Scientist: The surface this antibody Fv covers is mostly helical, with a short strand alongside, and belongs to a putative RelE-like toxin protein from Escherichia coli.

The target sequence is: MRYQVKFREDALKEWQKLDKAIQQQFAKKLKKCCDNPHIPSAKLRGIKDCYKIKLRASGFRLVYQVIDEQLIIAVVAVGKRERSDVYNLASERMR

The starting binder is: VH: QVQLQESGPGLVKPSQTLSLTCSFSGFSLTNSRYDVGWIRQPSGKGLEWLAYIDNNDNTNYNPSLKSRLTISKDTSKNQVSLKITSVTAADTAVYFCARSFTLAVDYWGQGTLVTVSS VL: DIQMTQSTSSLSASVGDRVTITCRASQRIGLSLAWYQQKPGKAVKLLIYYALIFMSGVPSRFSGSGSGTDYTLTISSLQQEDFATYFCQQAQGSTGTFGQGTKLEIK

Computed backbone of the complex, before any changes:
């Protein structure tokens, strides 16, 4: 572990509405990100230092921001792609 | 802001029924994945989940105590209540109201001491 | 019914010390672990859940590690406000069981 996972308050509310199975799938992926969160293939364009995690079978997406100075992975938004675009929400929350 | 406040009798005699009420604010059980329930801590001892209830009235009870426990809610008053029948000195504890999701408790009340004594 | 064991009931330490608190589950619980801080006269505080997610306001000197059955909570440089009782909890089953607690005391 090198990075700690933290949630924005609005992202935590979205997380709390997820089924337990979806939470567990994201948690496993976030744990892997804690060793090296800078994954080039997951980097989002237009949102500084943000990356995506996808759960393809369920259609859920999570956006996190890397804060290297504090060794923090900050979860910015989580949701299903068929509702409000998670990436648009993340962009609004980051600006 | 989320708040939970316990109320209870303070002192209860053996064999009586202990009644506790939790009044909460800053959230609603309606259309949520929160549970509200009760945890107790005897003096100098560990913490023990007693019971919890969700927005669909699904209840879960500690199996070792299930025959003595009843949890209920009043959604219109934002209240959750617990009854423990046939109390003994072993039921002396601080009782906490707890909000949880997936059993992790993100908000605790301050706790209320209940003493069972003749 | 998953038992959680905190083998150390109390620890004495000084401000600035590195402190490690351990917790063991009687069976595999993966990431379904939470850590709490309890101080007299204060509401209990959730520090870490899912073994790795830090709640808001938790200082960076706190860290958690472990998976499977063995878990640790570490405070890298102990501060005056960190003297408290710490307990772990499993959240795998239908009931959440707690460790017995580890009291962190001055000196």
């Amino acid at each position: 572990m090198r990075y700690q996972v933290k949630f924005r308050e609005d992202a935590l509310k979205e997380w709390q509405k997820l089924d337990k199975a979806i939470q567990q799938q994201f948690a496993k992926k976030l744990k892997k990100c804690c060793d090296n969160p800078h994954i080039p293939s997951a980097k989002l364009r237009g949102i500084k230092d943000c990356y995506k995690i996808k759960l393809r079978a369920s259609g859920f997406r999570l956006v996190y921001q890397v804060i290297d100075e504090q060794l923090i992975i900050a979860v910015v938004a989580v949701g299903k792609r068929e509702r409000s675009d998670v990436y648009n929400l993340a962009s609004e929350r980051m600006r | 802001q989320v708040q939970l406040q316990e109320s209870g009798p303070g002192l209860v005699k053996p064999s009586q029924t202990l009644s506790l009420t939790c009044s909460f604010s800053g959230f609603s059980l309606t259309n949520s994945r929160y549970d509200v329930g009760w945890i107790r801590q005897p003096s100098g001892k560990g913490l023990e989940w007693l019971a919890y209830i969700d927005n669909n009235d699904n209840t879960n009870y500690n199996p070792s105590l299930k025959s003595r426990l009843t949890i209920s809610k009043d959604t219109s008053k934002n209240q959750v209540s617990l009854k423990i029948t046939s109390v003994t000195a072993a039921d002396t504890a601080v009782y906490f109201c707890a909000r949880s999701f997936t059993l992790a408790v993100d908000y605790w009340g301050q706790g209320t001491l209940v003493t069972v004594s003749s | 019914d998953i038992q959680m064991t905190q083998s150390t009931s109390s620890l004495s330490a000084s401000v600035g010390d590195r402190v490690t608190i351990t917790c063991r589950a009687s069976q595999r619980i993966g990431l379904s672990l939470a850590w709490y801080q309890q101080k007299p006269g204060k509401a209990v505080k959730l520090l870490i859940y899912y073994a790795l997610i830090f709640m808001s306001g938790v200082p960076s000197r706190f860290s958690g590690s472990g998976s499977g059955t063995d878990y640790t909570l570490t405070i890298s440089s102990l501060q005056q406000e960190d003297f408290a009782t710490y307990f772990c909890q499993q959240a795998q089953g239908s009931t959440g069981t707690f460790g017995q607690g580890t009291k962190l005391e001055i000196k």

How should I read the comparisons?

Colleague: The structures and the effect of each replacement all come from computation, with nothing measured experimentally. Each step is compared with the working design, the best variant up to that point. Binder residues carry VH or VL, and the others belong to the target. Numbering is sequential along each chain, without an antibody scheme.

Scientist: What happens with VL Gly30 to Ala together with VL Ala91 to Gln?

Colleague: Computed binding goes up sharply, and both enter the working design. In CDR-L1, VL Ala30 grazes target Gln24, where glycine has no stable contact. In CDR-L3, VL residue 91 goes from brushing target Lys20 to hydrogen bonding with it through its own backbone. Hydrogen bonds also appear from VH Thr102 to Gln23, and from VL Ser32 and VL Gln92 to Gln24. The loops may sit better against this polar helix, though this step alone cannot divide the credit.

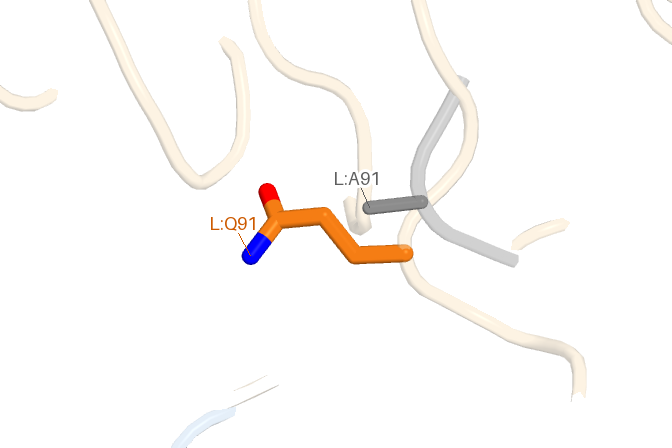
VL Ala91 to Gln, with the old side chain gray and the new one orange; target residues, blue in close-ups, are too distant to appear here. In every panel, a dashed line is a polar contact in that particular model; some don't hold up in repeat predictions, and the text doesn't count them.

Scientist: And VL Gln92 to Glu, next door?

Colleague: It underperforms in silico, so glutamine stays. Both residues hydrogen bond to target Gln24 and, through their backbone, to Lys20. Farther away, VH Arg33 loses its salt bridge with Asp19 and gains a bond to the Gln16 backbone, while some new packing appears. The local contacts do not explain the decline.

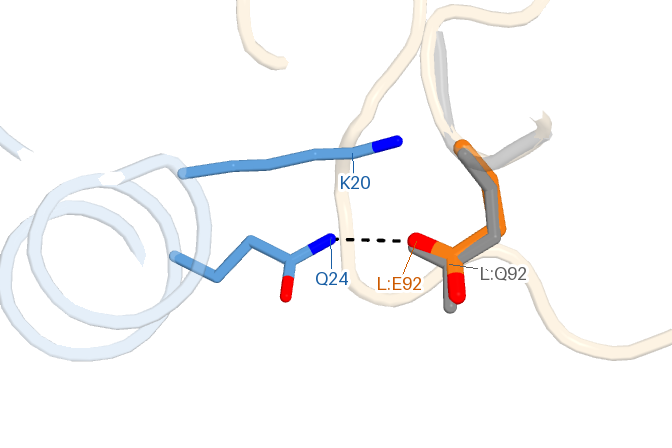
VL Gln92 to Glu, with target Lys20 and Gln24.

Scientist: How does VL Leu31 to Arg fare?

Colleague: It is predicted to be severely damaging and is dropped. This CDR-L1 leucine rests against target Ala27, Lys28 and Lys31, whereas the arginine variant cannot be placed reliably. Lysines offer hydrocarbon stems that suit leucine, and their positive tips may repel arginine.

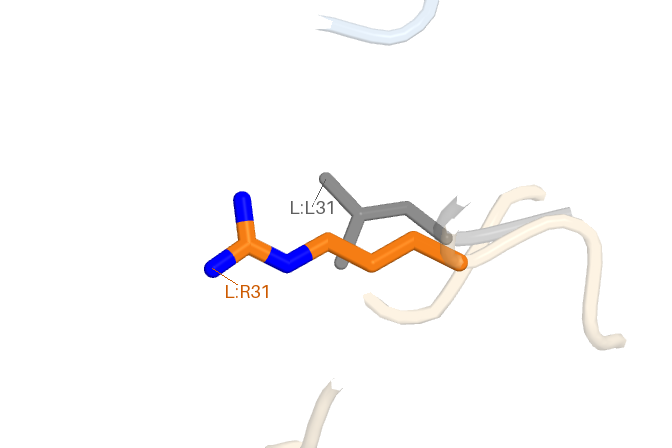
VL Leu31 to Arg, with the old binder laid onto the new pose.

Scientist: What about VH Phe101 to Thr, in CDR-H3?

Colleague: Computed binding goes down steeply, so phenylalanine remains. It lies against target Gln16, and with threonine no dependable binding arrangement emerges. A small, polar side chain probably cannot supply the ring's broad packing surface.

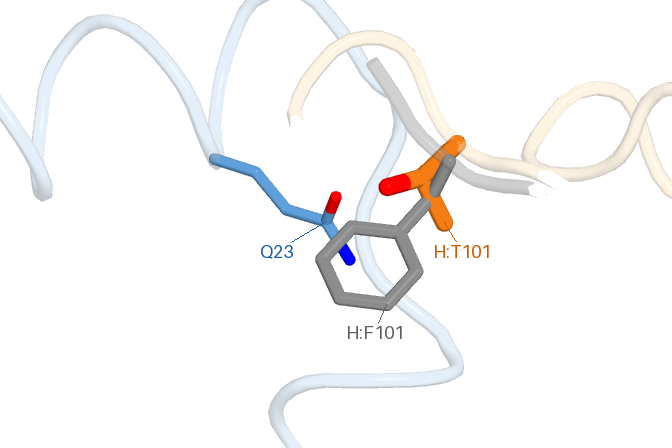
VH Phe101 to Thr, with target Gln23 and the old binder superimposed on the new pose.

Scientist: In CDR-H1, what does VH Arg33 to Asn do?

Colleague: It is predicted to be tolerated, with essentially no change, and the working design keeps arginine. Asparagine still sits against target Gln16 and Lys17 but gives up the salt bridge with Asp19, while VL Leu31 loses contact with Lys28. That suggests the bridge contributes little, as is common for charge pairs exposed to water.

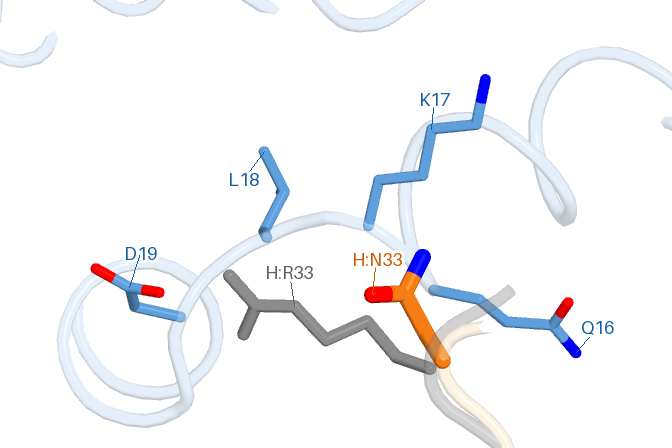
VH Arg33 to Asn, with target Gln16, Lys17, Leu18 and Asp19.

Scientist: And VL Leu31 to Asp?

Colleague: That variant underperforms in silico and is set aside. Aspartate keeps contact with target Lys31 and forms a salt bridge to it, and the backbones of VL Gly64 and VL Gly66 gain bonds to Arg2 and Lys31. However, leucine's packing against Ala27 and Lys28 disappears. Since both charges fare worse here, nonpolar coverage seems to matter more than charge pairing.

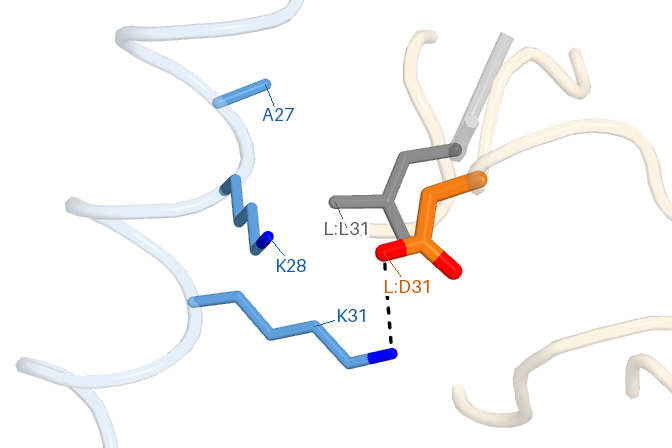
VL Leu31 to Asp, with target Ala27, Lys28 and Lys31.

Scientist: What follows from VL Gly93 to Gln, in CDR-L3?

Colleague: Computed binding goes down, and glycine is retained. Either residue only skims target Lys20, but VH Arg33 loses its packing against Gln16 and Lys17, as does VH Tyr34 against Gln16. Glycine may permit a loop shape that lets both chains settle onto the target.

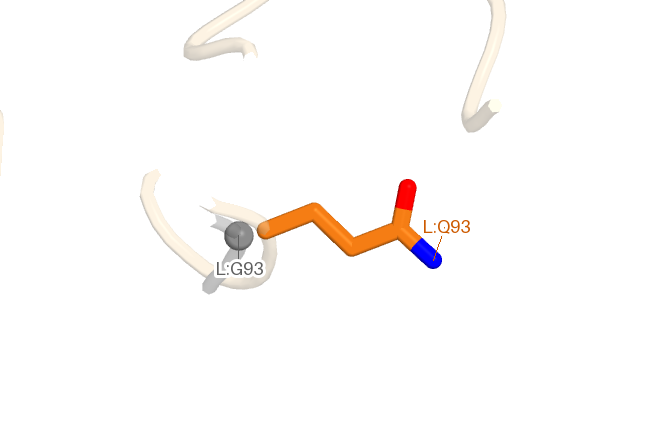
Close-up of VL Gly93 to Gln.

Scientist: How about VH Tyr34 to His?

Colleague: It slightly outperforms the working design in silico and is carried forward. This CDR-H1 tyrosine packs against target Gln16 and hydrogen bonds to it, while the smaller histidine makes only glancing contact in this model. Those contacts do not account for the small gain.

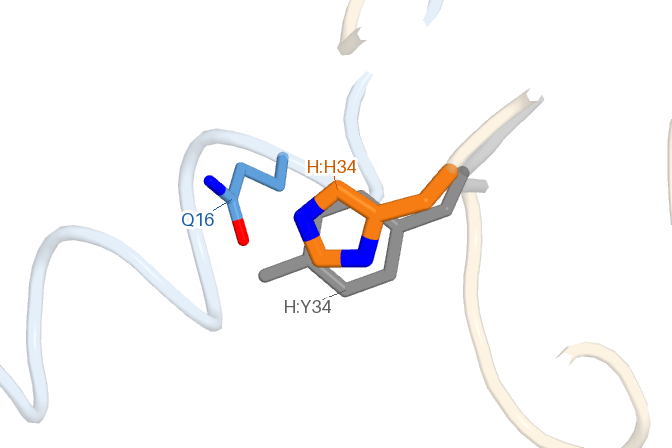
VH Tyr34 to His, with target Gln16.

Scientist: What is the effect of VL Ile53 to Val, in CDR-L2?

Colleague: The replacement is predicted to be highly damaging, so isoleucine stays. It nestles against Val5 and Phe7 on the target's strand and Trp15 on a helix, whereas the valine variant has no trustworthy placement. Valine is just one carbon smaller, which suggests this hydrophobic patch needs to be filled closely.

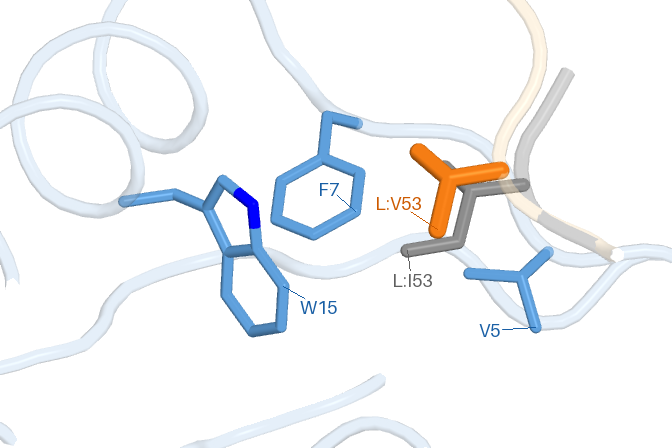
VL Ile53 to Val, with target Val5, Phe7 and Trp15.

Scientist: And VH Arg33 to Met combined with VL Leu52 to Tyr?

Colleague: Computed binding goes down a long way, and neither is kept. Beforehand, VH Arg33 contacts target Gln16, Lys17 and Asp19, and VL Leu52 in CDR-L2 lies against Val5 and Lys31. Afterward, the complex is too uncertain to interpret. Tyrosine might crowd its site, or methionine might lack needed polar contacts, but their effects cannot be separated.

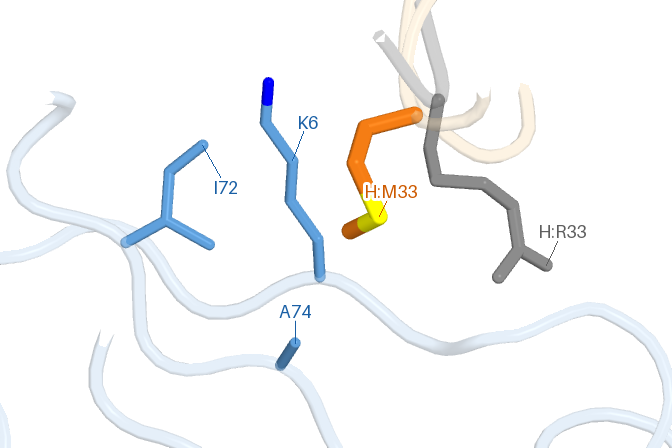
VH Arg33 to Met, with target Lys6, Ile72 and Ala74 and the old binder overlaid on the new pose.

Scientist: What does VH Ser32 to Gly do?

Colleague: It is predicted to be advantageous and joins the working design. Serine has no lasting target contact, while glycine lightly touches Gln16 and Lys17. Its neighbor VH Arg33 gains packing against Lys13 and trades a hydrogen bond to the Lys17 backbone for one to Gln16. Glycine's flexibility plausibly helps CDR-H1 fit along the helix.

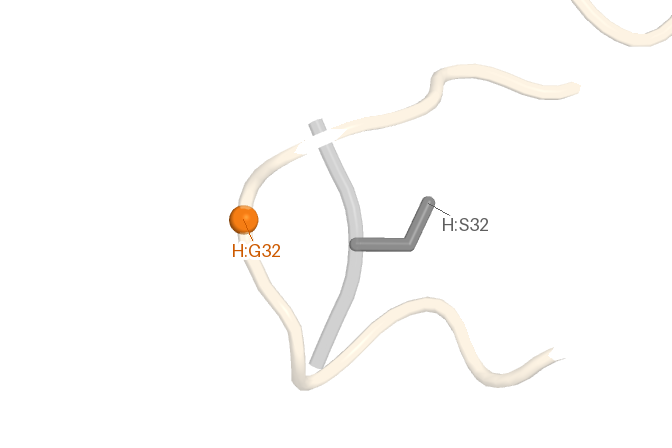
Close-up of VH Ser32 to Gly.

Scientist: How does VL Gln91 to Asp compare?

Colleague: It underperforms badly in silico and is discarded. In the current model, glutamine only brushes target Lys20, whereas aspartate makes a salt bridge and a backbone hydrogen bond to it. VL gains some other packing too, but VH Arg33, VH His34 and VH Thr102 lose theirs against Lys17, Gln16 and Lys20, respectively. The local attraction may come at the expense of how VH sits.

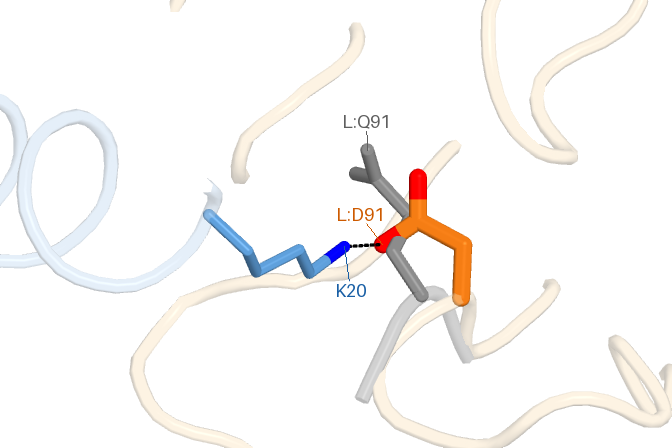
VL Gln91 to Asp, with target Lys20.

Scientist: And VL Gln91 to Trp?

Colleague: Computed binding again goes down sharply, leaving glutamine in place. Tryptophan's backbone also bonds to target Lys20, but VH Arg33 loses its hold on Lys13 and Gln16, returning to the Lys17 backbone. Both replacements disturb VH contacts, so neutral, medium-sized glutamine may help position the chains together.

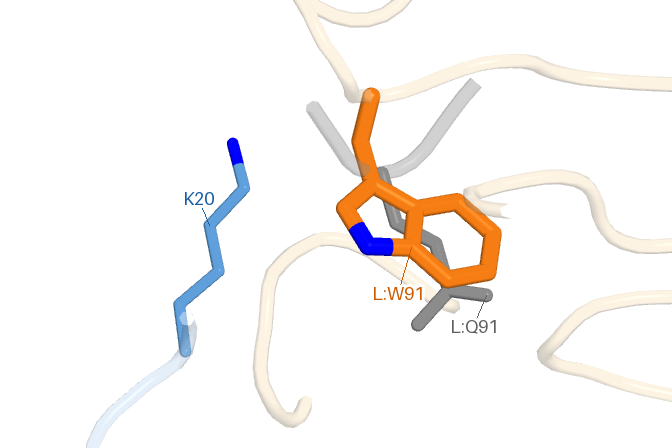
VL Gln91 to Trp, with target Lys20.

Scientist: What about VL Ala30 to Gly, restoring the starting residue?

Colleague: Computed binding is about level, and alanine stays. The faint contact with target Gln24 vanishes, while VH Phe101 picks up Leu12. This points to VL Gln91 as the likely source of the first step's gain, although the surrounding design now differs.

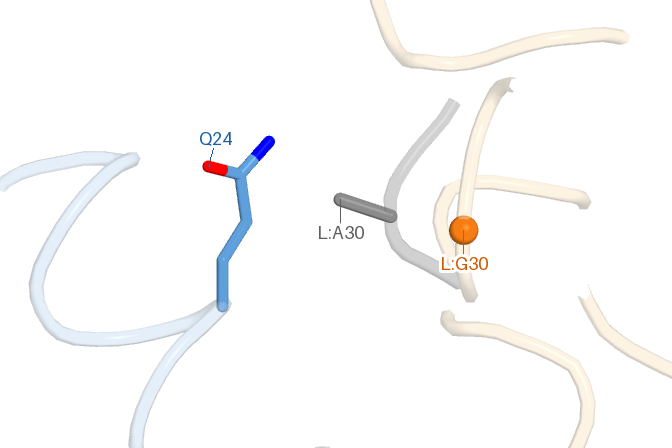
VL Ala30 to Gly, with target Gln24.

Scientist: What happens with VL Gln92 to Asp?

Colleague: It probably underperforms in silico and is not adopted. Aspartate preserves the bonds to target Lys20 and Gln24. Elsewhere, VL Gly93 loses its backbone bond to Lys20, VH Thr102 loses packing against Gln23, and VH Arg33 loses its Gln16 bond and approaches the similarly charged Lys17. Taken with glutamate, this suggests a neutral amide suits the position better than an acid.

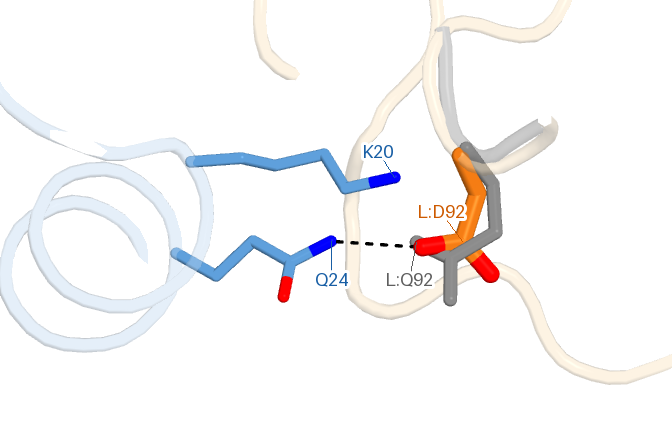
VL Gln92 to Asp, with target Lys20 and Gln24.

Scientist: And VH Phe101 to Leu?

Colleague: It is predicted to be strongly damaging, so phenylalanine is kept. Leucine still meets target Gln16, but VH Arg33 loses its contacts with Lys13 and Gln16 and pairs with Asp19 instead. Considering threonine too, the ring's size and flat shape appear to matter beyond hydrophobicity alone.

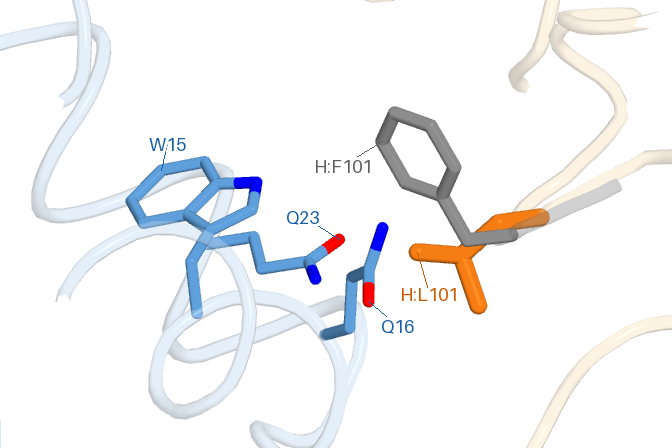
VH Phe101 to Leu, with target Trp15, Gln16 and Gln23.

Scientist: Which design ranks highest overall?

Colleague: The one carrying VH Ser32 to Gly, VH Tyr34 to His, VL Gly30 to Ala and VL Ala91 to Gln. It far outperforms the start in silico, and its interface is predicted with confidence.

Its sequence is: VH: QVQLQESGPGLVKPSQTLSLTCSFSGFSLTNGRHDVGWIRQPSGKGLEWLAYIDNNDNTNYNPSLKSRLTISKDTSKNQVSLKITSVTAADTAVYFCARSFTLAVDYWGQGTLVTVSS VL: DIQMTQSTSSLSASVGDRVTITCRASQRIALSLAWYQQKPGKAVKLLIYYALIFMSGVPSRFSGSGSGTDYTLTISSLQQEDFATYFCQQQQGSTGTFGQGTKLEIK

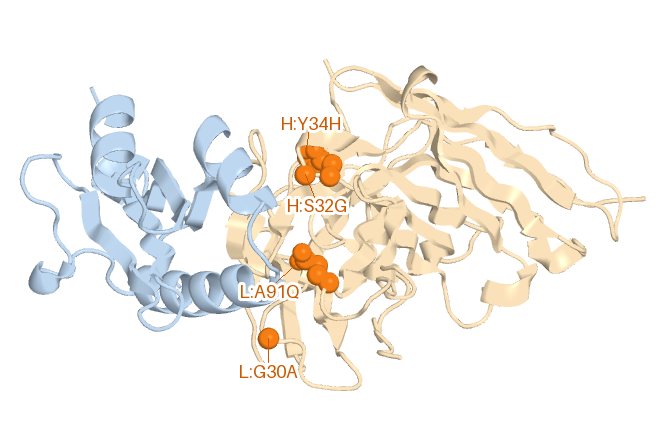
The whole final complex, with the target pale blue, the binder pale orange and side chains that differ from the start as orange spheres.

Scientist: So what does this target want from a binder?

Colleague: The predictions favor closely fitted nonpolar side chains: VL Ile53 against target Val5, Phe7 and Trp15, VL Leu31 across Ala27, Lys28 and Lys31, and aromatic VH Phe101 against Gln16. VL Phe54 pairs backbones with Val5, and VL Tyr50 covers Trp15 and the helix around Gln23, though no step varies either.

Around these, the models favor hydrogen bonding from VL Gln92 to Gln24, VH Thr102 to Gln23 and the CDR-L3 backbone to Lys20, with VH His34 also bonding to Gln16 in the final complex. They prefer glycine at VH 32 and VL 93 and glutamine at VL 91, probably for loop positioning. They argue against shrinking VL Ile53 or VH Phe101, putting a charge at VL 31, or placing acids at VL 91 and VL 92 simply because a target lysine is nearby.